Fitting a minibinder to a polyketide cyclase

How can a small helical protein cover a surface where greasy side chains, charged groups and exposed backbone lie side by side? Burying nonpolar surface generally helps, but a polar group stripped of water needs a new partner. Nogalonic acid methyl ester cyclase / aklanonic acid methyl ester cyclase, from the Terrabacteria group, poses this problem across its strands, helices and loops.

The target sequence: MAAEQNKQVFRRVIEEGFDKGNLDALDGCFSPTYTEHQFDLPSTLEEFKGSIRYLRDTFAPFSLTIEDMITDGDKVWARMTGRGTHSKEFMGRPPTGKSFAITVIDICRFEQGKIVEHWGVPDRFHQLAQLGLLPKPPQ

The starting binder, 89 residues long: MESEEEEEEELEELYEELLKVAREEAKNFKKLKKAFKVVGREEAHKIIEELNKIEQKFLISVFRYYAAEEGLELSDEEIKEIVKKEFKA

Backbone model:
């Protein structure tokens, strides 16, 4: 079934790419026409891989765990838990050693078993709050 | 160079904008989590598209505040490049 194949492709991106750092596994998962919607900012597959490298390097140890995965037509929806420890410079600030555990919601649209569109939204407010990186009121 | 009083007022204004966008981000993410579990996927999709814009505004507000606090000038274009580098994925 195409829906089960699409879930397998999504799972490969998350588990091999994000969770294990095997970025070569992403080759063949994405369409040449891939469009990124996060932050309303375009991104290539190579830039997406670079983002995964940055994320994993900056928040080591890092993990991304699929909690729910649902197909709906040509889309796969996933609710995930992202975890990381602030271990390198981030936002121009030295590492704090603090950790986050947040919900991440992803949607990928597929054509012919390949990702053509991606929307990803981590719980950014809580991530920054847990890391102690939200600005405090001016004194 | 701005007076200490003018700098303090600027930081307060930036902080209030940050709070406004942070609340908007948090509220919409809560709606998305509920929509994912309970209501139709079309509604969840609309929320996630809105969040893509709100999250950008939220991070721009965070960086504007920190830049002002440190006496640095960052354009929104420069902040978007930082967001792309440090927050995408």
């Amino acid at each position: 079934m195409a829906a089960e194949q699409n879930k397998q492709v999504f799972r490969r991106v998350i588990e091999e790419g994000f969770d294990k750092g095997n970025l070569d596994a992403l080759d063949g998962c994405f369409s040449p026409t891939y469009t990124e919607h996060q932050f309303d900012l375009p991104s290539t597959l190579e830039e997406f891989k670079g983002s995964i490298r940055y994320l994993r390097d900056t928040f080591a140890p890092f993990s991304l765990t699929i909690e729910d995965m649902i197909t709906d037509g040509d889309k796969v929806w996933a609710r995930m838990t992202g975890r990381g420890t602030h271990s390198k410079e981030f936002m121009g600030r030295p590492p704090t050693g603090k950790s986050f555990a947040i919900t991440v919601i992803d949607i990928c649209r597929f054509e012919q078993g390949k990702i053509v569109e991606h929307w990803g939204v981590p719980d950014r407010f809580h991530q920054l709050a847990q890391l102690g990186l939200l600005p405090k009121p001016p004194q | 160079m701005e007076s200490e009083e003018e700098e303090e007022e600027e930081l307060e204004e930036l902080y209030e904008e940050l709070l406004k966008v942070a609340r908007e981000e948090a509220k919409n993410f809560k709606k998305l989590k509920k929509a994912f579990k309970v209501v139709g996927r079309e509604e969840a999709h609309k929320i996630i598209e809105e969040l893509n814009k709100i999250e950008q505004k939220f991070l721009i507000s965070v960086f504007r505040y920190y830049a002002a606090e440190e006496g640095l000038e960052l354009s929104d274009e420069e902040i978007k490049e930082i967001v792309k580098k440090e927050f995408k994925a």

All structures and binding effects here are predicted by computation, and none is measured in a laboratory. Every mutation is in the binder, and each variant is compared with the parent sequence, the best design so far. Only a favored variant passes its mutations on.

What happens with lysine in place of Glu55, in helix 2? The variant is disfavored by the calculation. Glutamate rests against the target's Phe39 and forms a salt bridge with its Arg124. Lysine finds a hydrogen bond to target Gln38 but brings a positive charge close to that arginine. Exchanging attraction for repulsion probably explains the result, along with hydrogen bonds to the target backbone lost by binder Asn52 and Gln56.

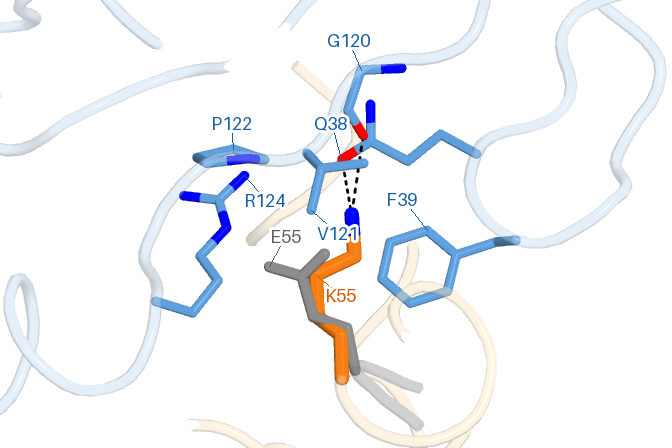
Lysine in place of Glu55, with the old side chain gray, the new one orange, and target residues, including Gln38, Phe39 and Arg124, blue. Each close-up shows one of several predicted models, with close polar atoms joined by dashes; the text goes by what most predictions agree on, which may be fewer bonds.

How does leucine in place of Phe36, in helix 1, fare? The calculation rates it about level with the parent sequence. The ring spreads over target strand residues Asp68, Ile70, Trp77, Ala78, Arg79 and Ile105, while leucine reaches only Trp77 and Ile105. Gains elsewhere, including a salt bridge from binder Arg41 to target Asp72, may offset the smaller footprint.

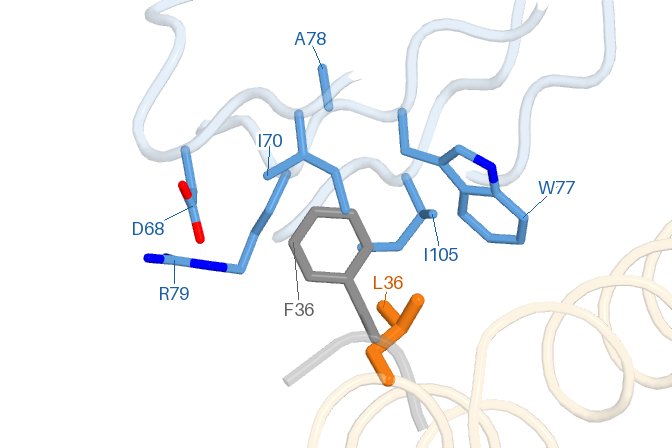
Leucine in place of Phe36, with target Ile70, Trp77, Arg79 and Ile105.

What follows from asparagine in place of Phe29, glycine in place of Ala44 and leucine in place of Tyr65? Together they are neither favored nor disfavored. In helix 1, position 29 gives up its packing against target Thr103, Val121, Pro122 and Asp123. In helix 2, glycine only grazes target Trp77, and leucine keeps target Pro135 but loses Pro138 and the backbone hydrogen bond to Lys136. Binder Glu25 gains a hydrogen bond to the backbone of target Phe125, yet the contacts do not fully explain why the losses cost so little.

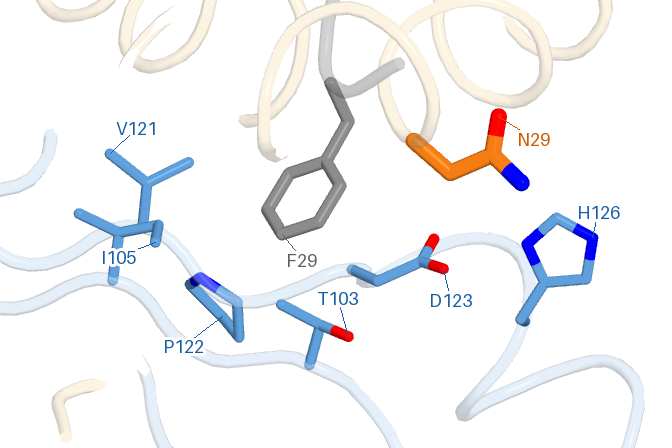
Asparagine in place of Phe29, with target Thr103, Val121, Asp123 and His126.

What about leucine in place of Glu49, tyrosine in place of Leu59 and phenylalanine in place of Tyr66, all in helix 2? This combination is disfavored. Position 49 hardly meets the target in either form, while the new Tyr59 leaves target Phe39 for Phe90 and Met91. Lacking a hydroxyl, Phe66 loses the hydrogen bond to the backbone of target Leu133. Binder Lys84 also loses its salt bridge with target Glu47. These polar losses may matter, but no single mutation can be blamed.

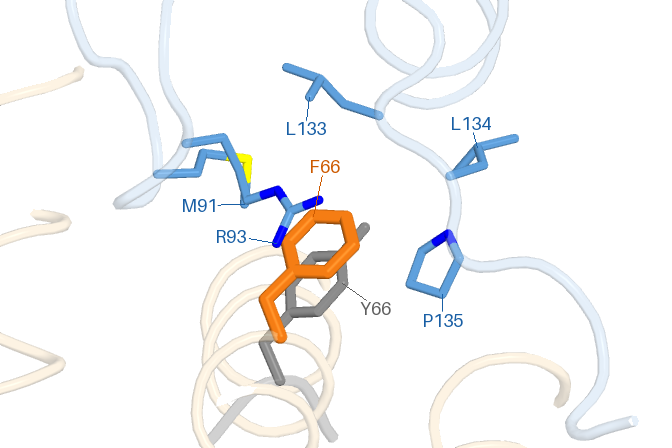
Phenylalanine in place of Tyr66, with target Met91, Arg93, Leu133 and Pro135.

How does the design respond to isoleucine in place of Tyr15, phenylalanine in place of Leu32 and valine in place of Leu51? The calculation disfavors the set. In helix 1, Tyr15 lies along the target's tail from Pro135 to Pro138, and isoleucine no longer reaches Pro138. Phe32 adds contact with target Val121, which position 51 in helix 2 still touches. The cost may come from reduced cover of the tail and from lost hydrogen bonds, between binder Tyr65 and target Lys136 and between binder His45 and target Lys75.

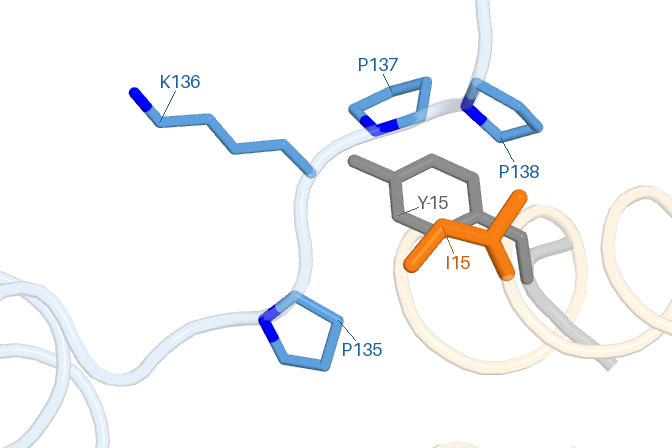
Isoleucine in place of Tyr15, with target Pro135, Lys136, Pro137 and Pro138.

What does tyrosine in place of Phe29 do? It leaves the prediction essentially unchanged. The ring keeps its packing, and tyrosine adds hydrogen bonds to the backbone of target Thr103, Ile105 and Val121. Those bonds may simply repay the cost of taking a hydroxyl out of water.

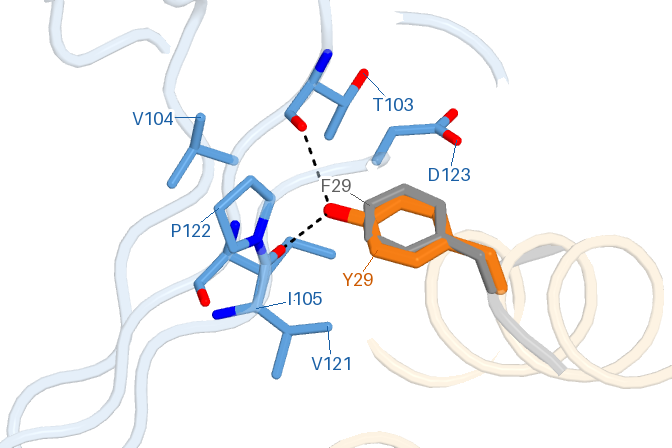
Tyrosine in place of Phe29, with target Thr103, Ile105 and Val121.

What is the effect of aspartate in place of Glu25, in helix 1? It is favored by the calculation. Glutamate only brushes target Pro122, Arg124 and Phe125, whereas aspartate hydrogen-bonds to the backbone of Phe125. The charge is the same, so the likely advantage is a shorter, less flexible side chain that holds its carboxylate in a useful place. Binder Phe29 also gains contact with target Ile105. Asp25 joins the parent sequence.

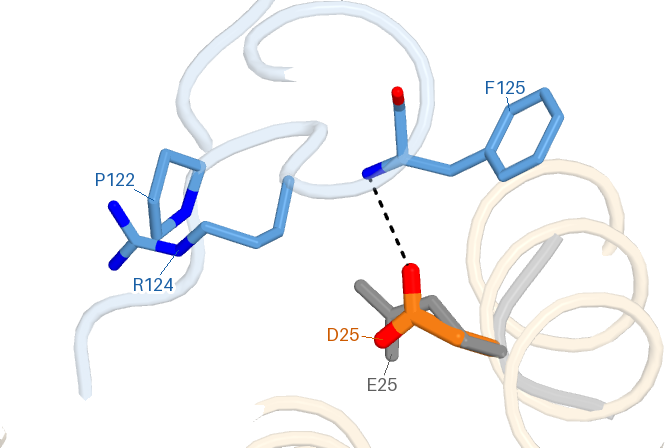
Aspartate in place of Glu25, with target Pro122, Arg124 and Phe125.

How does this new parent take phenylalanine in place of Leu11, glutamate in place of Phe36 and phenylalanine in place of Ile48? The resulting variant is disfavored. Position 11 in helix 1 still meets target Pro138, and Phe48 in helix 2 keeps its strand contacts and adds target Gly120. Glu36, however, abandons the ring's packing and sits near the like charge of target Asp68. That is a plausible cause, though binder His45 also loses its hold on target Lys75 and Ile107.

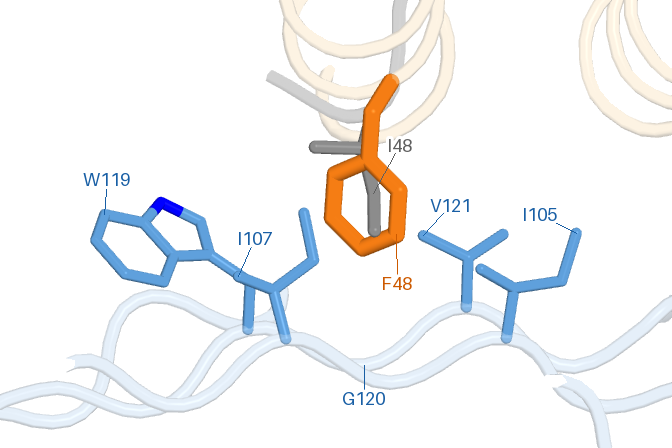
Phenylalanine in place of Ile48, with target Ile105, Ile107, Trp119 and Val121.

What comes of leucine in place of Phe36, valine in place of Leu51 and lysine in place of Glu86? The calculation strongly disfavors them. Leu36 again covers less strand surface, and Val51 still touches target Val121. In helix 3, Glu86 lies against target Tyr54 and Phe90 and hydrogen-bonds to the backbone of Met91; lysine retains only Tyr54. Since Leu36 alone is neutral in the earlier parent, the charge reversal is a reasonable suspect. But Val51 also appears in another disfavored variant, and neither it nor Lys86 is tested alone.

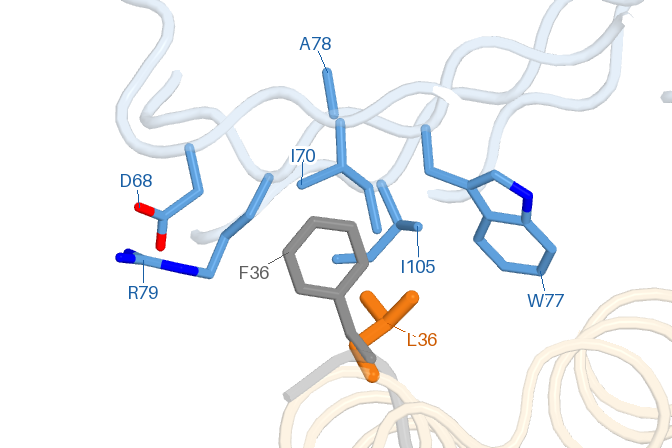
Leucine in place of Phe36, with target Asp68, Ile70, Trp77 and Ile105.

Where does tyrosine in place of Phe36 leave the design? It comes out about even with the parent sequence. The ring still lies on target Ile70, Trp77, Ala78 and Arg79, though no longer on Asp68, and its hydroxyl makes no hydrogen bond to the target. The two aromatic residues appear interchangeable here, and Phe36 stays.

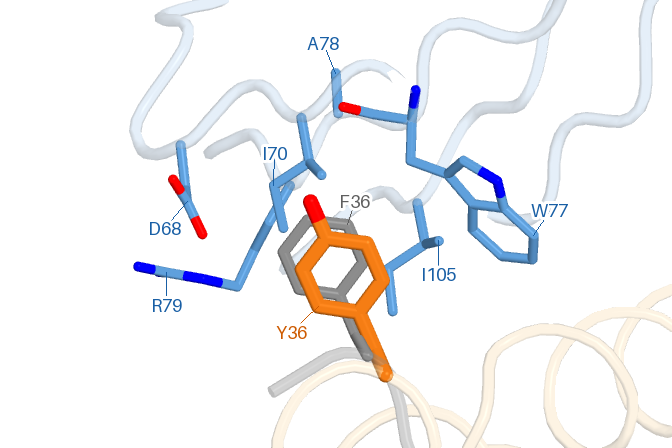
Tyrosine in place of Phe36, with target Ile70, Trp77, Ala78 and Arg79.

What results from arginine in place of Phe29, valine in place of Arg41 and leucine in place of Ala89? The trio is disfavored by the calculation. Arg29 trades most of the ring's packing for a salt bridge with target Asp123 and a hydrogen bond to the backbone of Pro122. Val41, in helix 2, loses target Ile70. At the binder's C terminus, leucine meets target Phe39 and Arg124 instead of Phe18 and Ser51, and the backbone bond to Gln38 disappears. The new contacts apparently do not cover the combined losses.

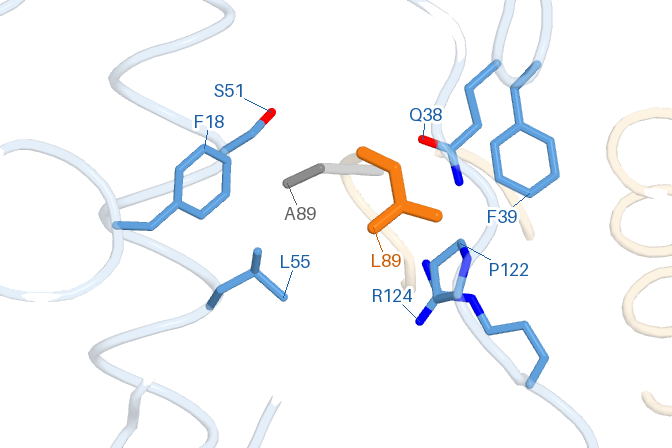
Leucine in place of Ala89, with target Phe18, Gln38, Phe39 and Arg124.

How does glutamine in place of Phe29 compare? It is disfavored. Of the target patch under the ring, glutamine touches only Asp123. Binder Lys33 gains a salt bridge to that aspartate, but binder Glu55 loses its bridge to target Arg124. Because asparagine at position 29 is tolerated in an earlier combination, the cost may depend on such indirect changes as well as on the missing ring.

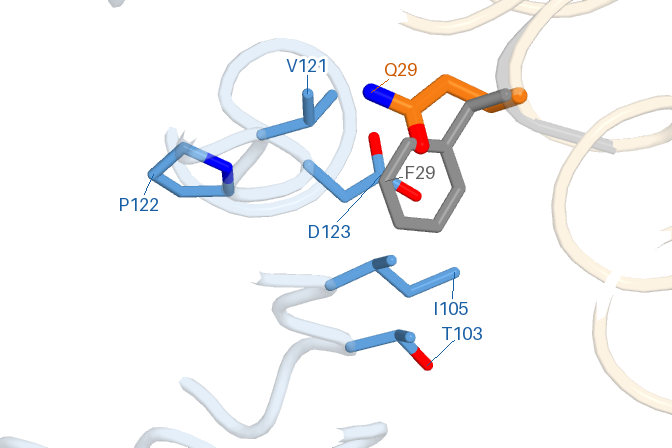
Glutamine in place of Phe29, with target Thr103, Ile105, Val121 and Asp123.

What happens with threonine in place of Ser75? The calculation shows no real preference. Neither side chain at this binder loop position makes lasting contact with the target, which probably explains why an extra methyl group matters little.

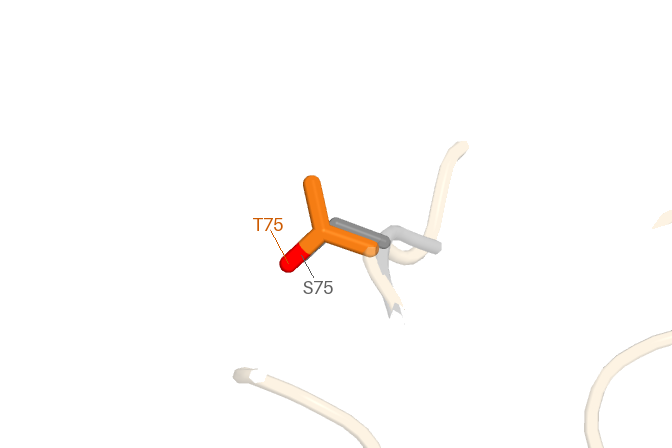
Threonine in place of Ser75, with no target residue near enough to be drawn.

What about valine in place of Tyr66, alanine in place of Phe87 and glycine in place of Lys88? This variant is disfavored. Val66 keeps target Arg93 but loses Met91, Pro135 and the hydrogen bond to Leu133. In the binder's terminal loop, Ala87 retains target Phe39 and its backbone bond to Arg124 but no longer reaches Phe90 or Met91. Gly88 gives up target Phe39 and a hydrogen bond to Leu41. Lost packing and a floppier tail could both contribute.

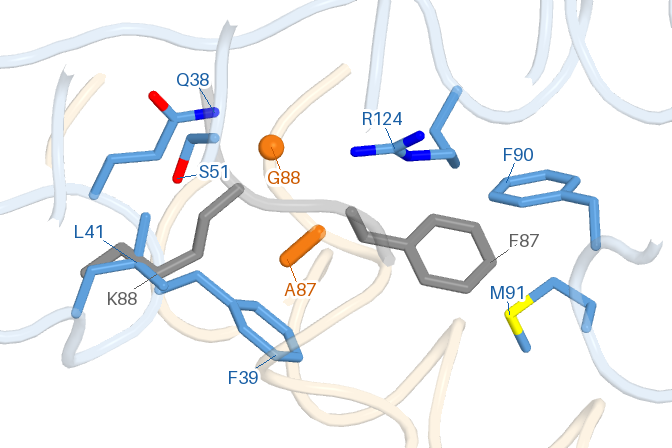
Alanine in place of Phe87 and glycine in place of Lys88, with target Phe39, Leu41, Phe90, Met91 and Arg124.

How do tyrosine in place of Phe36, methionine in place of Leu59 and phenylalanine in place of Ala89 fare? The calculation favors them, and all three enter the parent sequence. Tyr36 now hydrogen-bonds to the backbone of target Asp68 and Arg79. Met59 keeps target Phe39 and Arg124 and adds Leu128. Phe89 preserves the backbone bond to target Gln38 while exchanging Phe18 and Ser51 for a nonpolar cluster of Leu55, Phe62, Leu64, Val104 and Pro122. Burying the ring there is an attractive explanation, especially as Tyr36 alone is neutral, but the credit belongs to the combination.

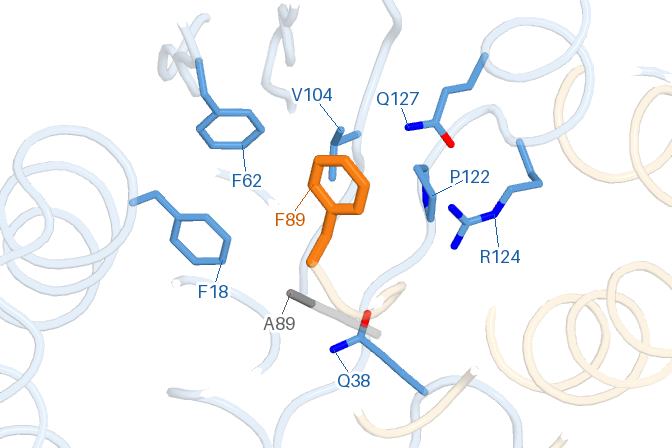
Phenylalanine in place of Ala89, with target Gln38, Phe62, Val104 and Pro122.

What does phenylalanine in place of Gln56, in helix 2, do? It is neither favored nor disfavored, so Gln56 remains. Glutamine touches target Phe39 and hydrogen-bonds to its backbone; phenylalanine keeps the contact, loses the bond and adds target Leu41. Binder Asn52 gains a backbone bond to target Phe39 as binder Asp25 loses its bond to target Phe125, so the changes seem to cancel.

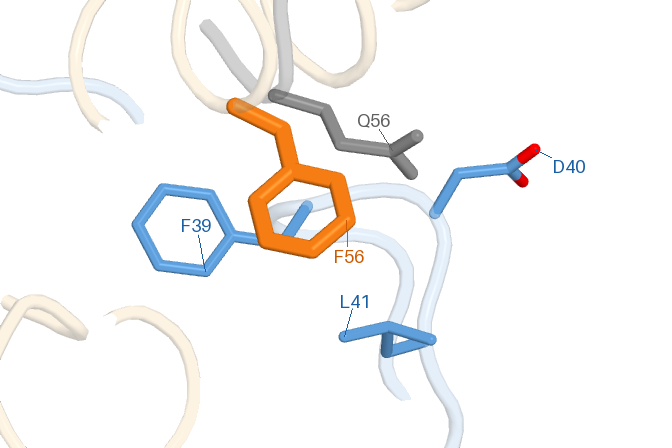
Phenylalanine in place of Gln56, with target Phe39, Asp40 and Leu41.

The best design overall carries Asp25, Tyr36, Met59 and Phe89. The calculation favors it over the start and predicts its interface with confidence.

Its sequence: MESEEEEEEELEELYEELLKVAREDAKNFKKLKKAYKVVGREEAHKIIEELNKIEQKFMISVFRYYAAEEGLELSDEEIKEIVKKEFKF

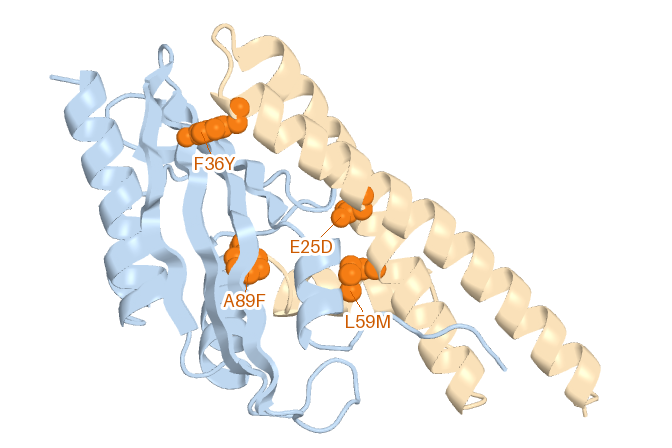
The final complex, with the target pale blue, the binder pale orange and the side chains that differ from the start as orange spheres.

What, then, does this target want from a binder? The predictions favor broad nonpolar cover. In the best model, binder rings at 29 and 36 and aliphatic residues at 32, 48 and 51 cover the target's strands, while binder tyrosines at 15, 65 and 66 meet its proline-rich tail. Binder Phe87 lies against target Phe90 and Met91, and phenylalanine at 89 is favored together with Met59 and Tyr36. Not every ring is essential, since leucine is tolerated at 36, as are smaller residues at 29 and 65 in one combination.

Among polar groups, the predictions favor a short carboxylate at binder position 25, beside the backbone of target Phe125, and glutamate over lysine at 55, facing target Arg124. They disfavor glutamine at 29. Less certainly, because the evidence comes from combined mutations, they argue against an acid at 36, lysine at 86, valine at 51, and trimming positions 66, 87 and 88 together. Extra hydrogen bonds alone do not guarantee better predicted binding.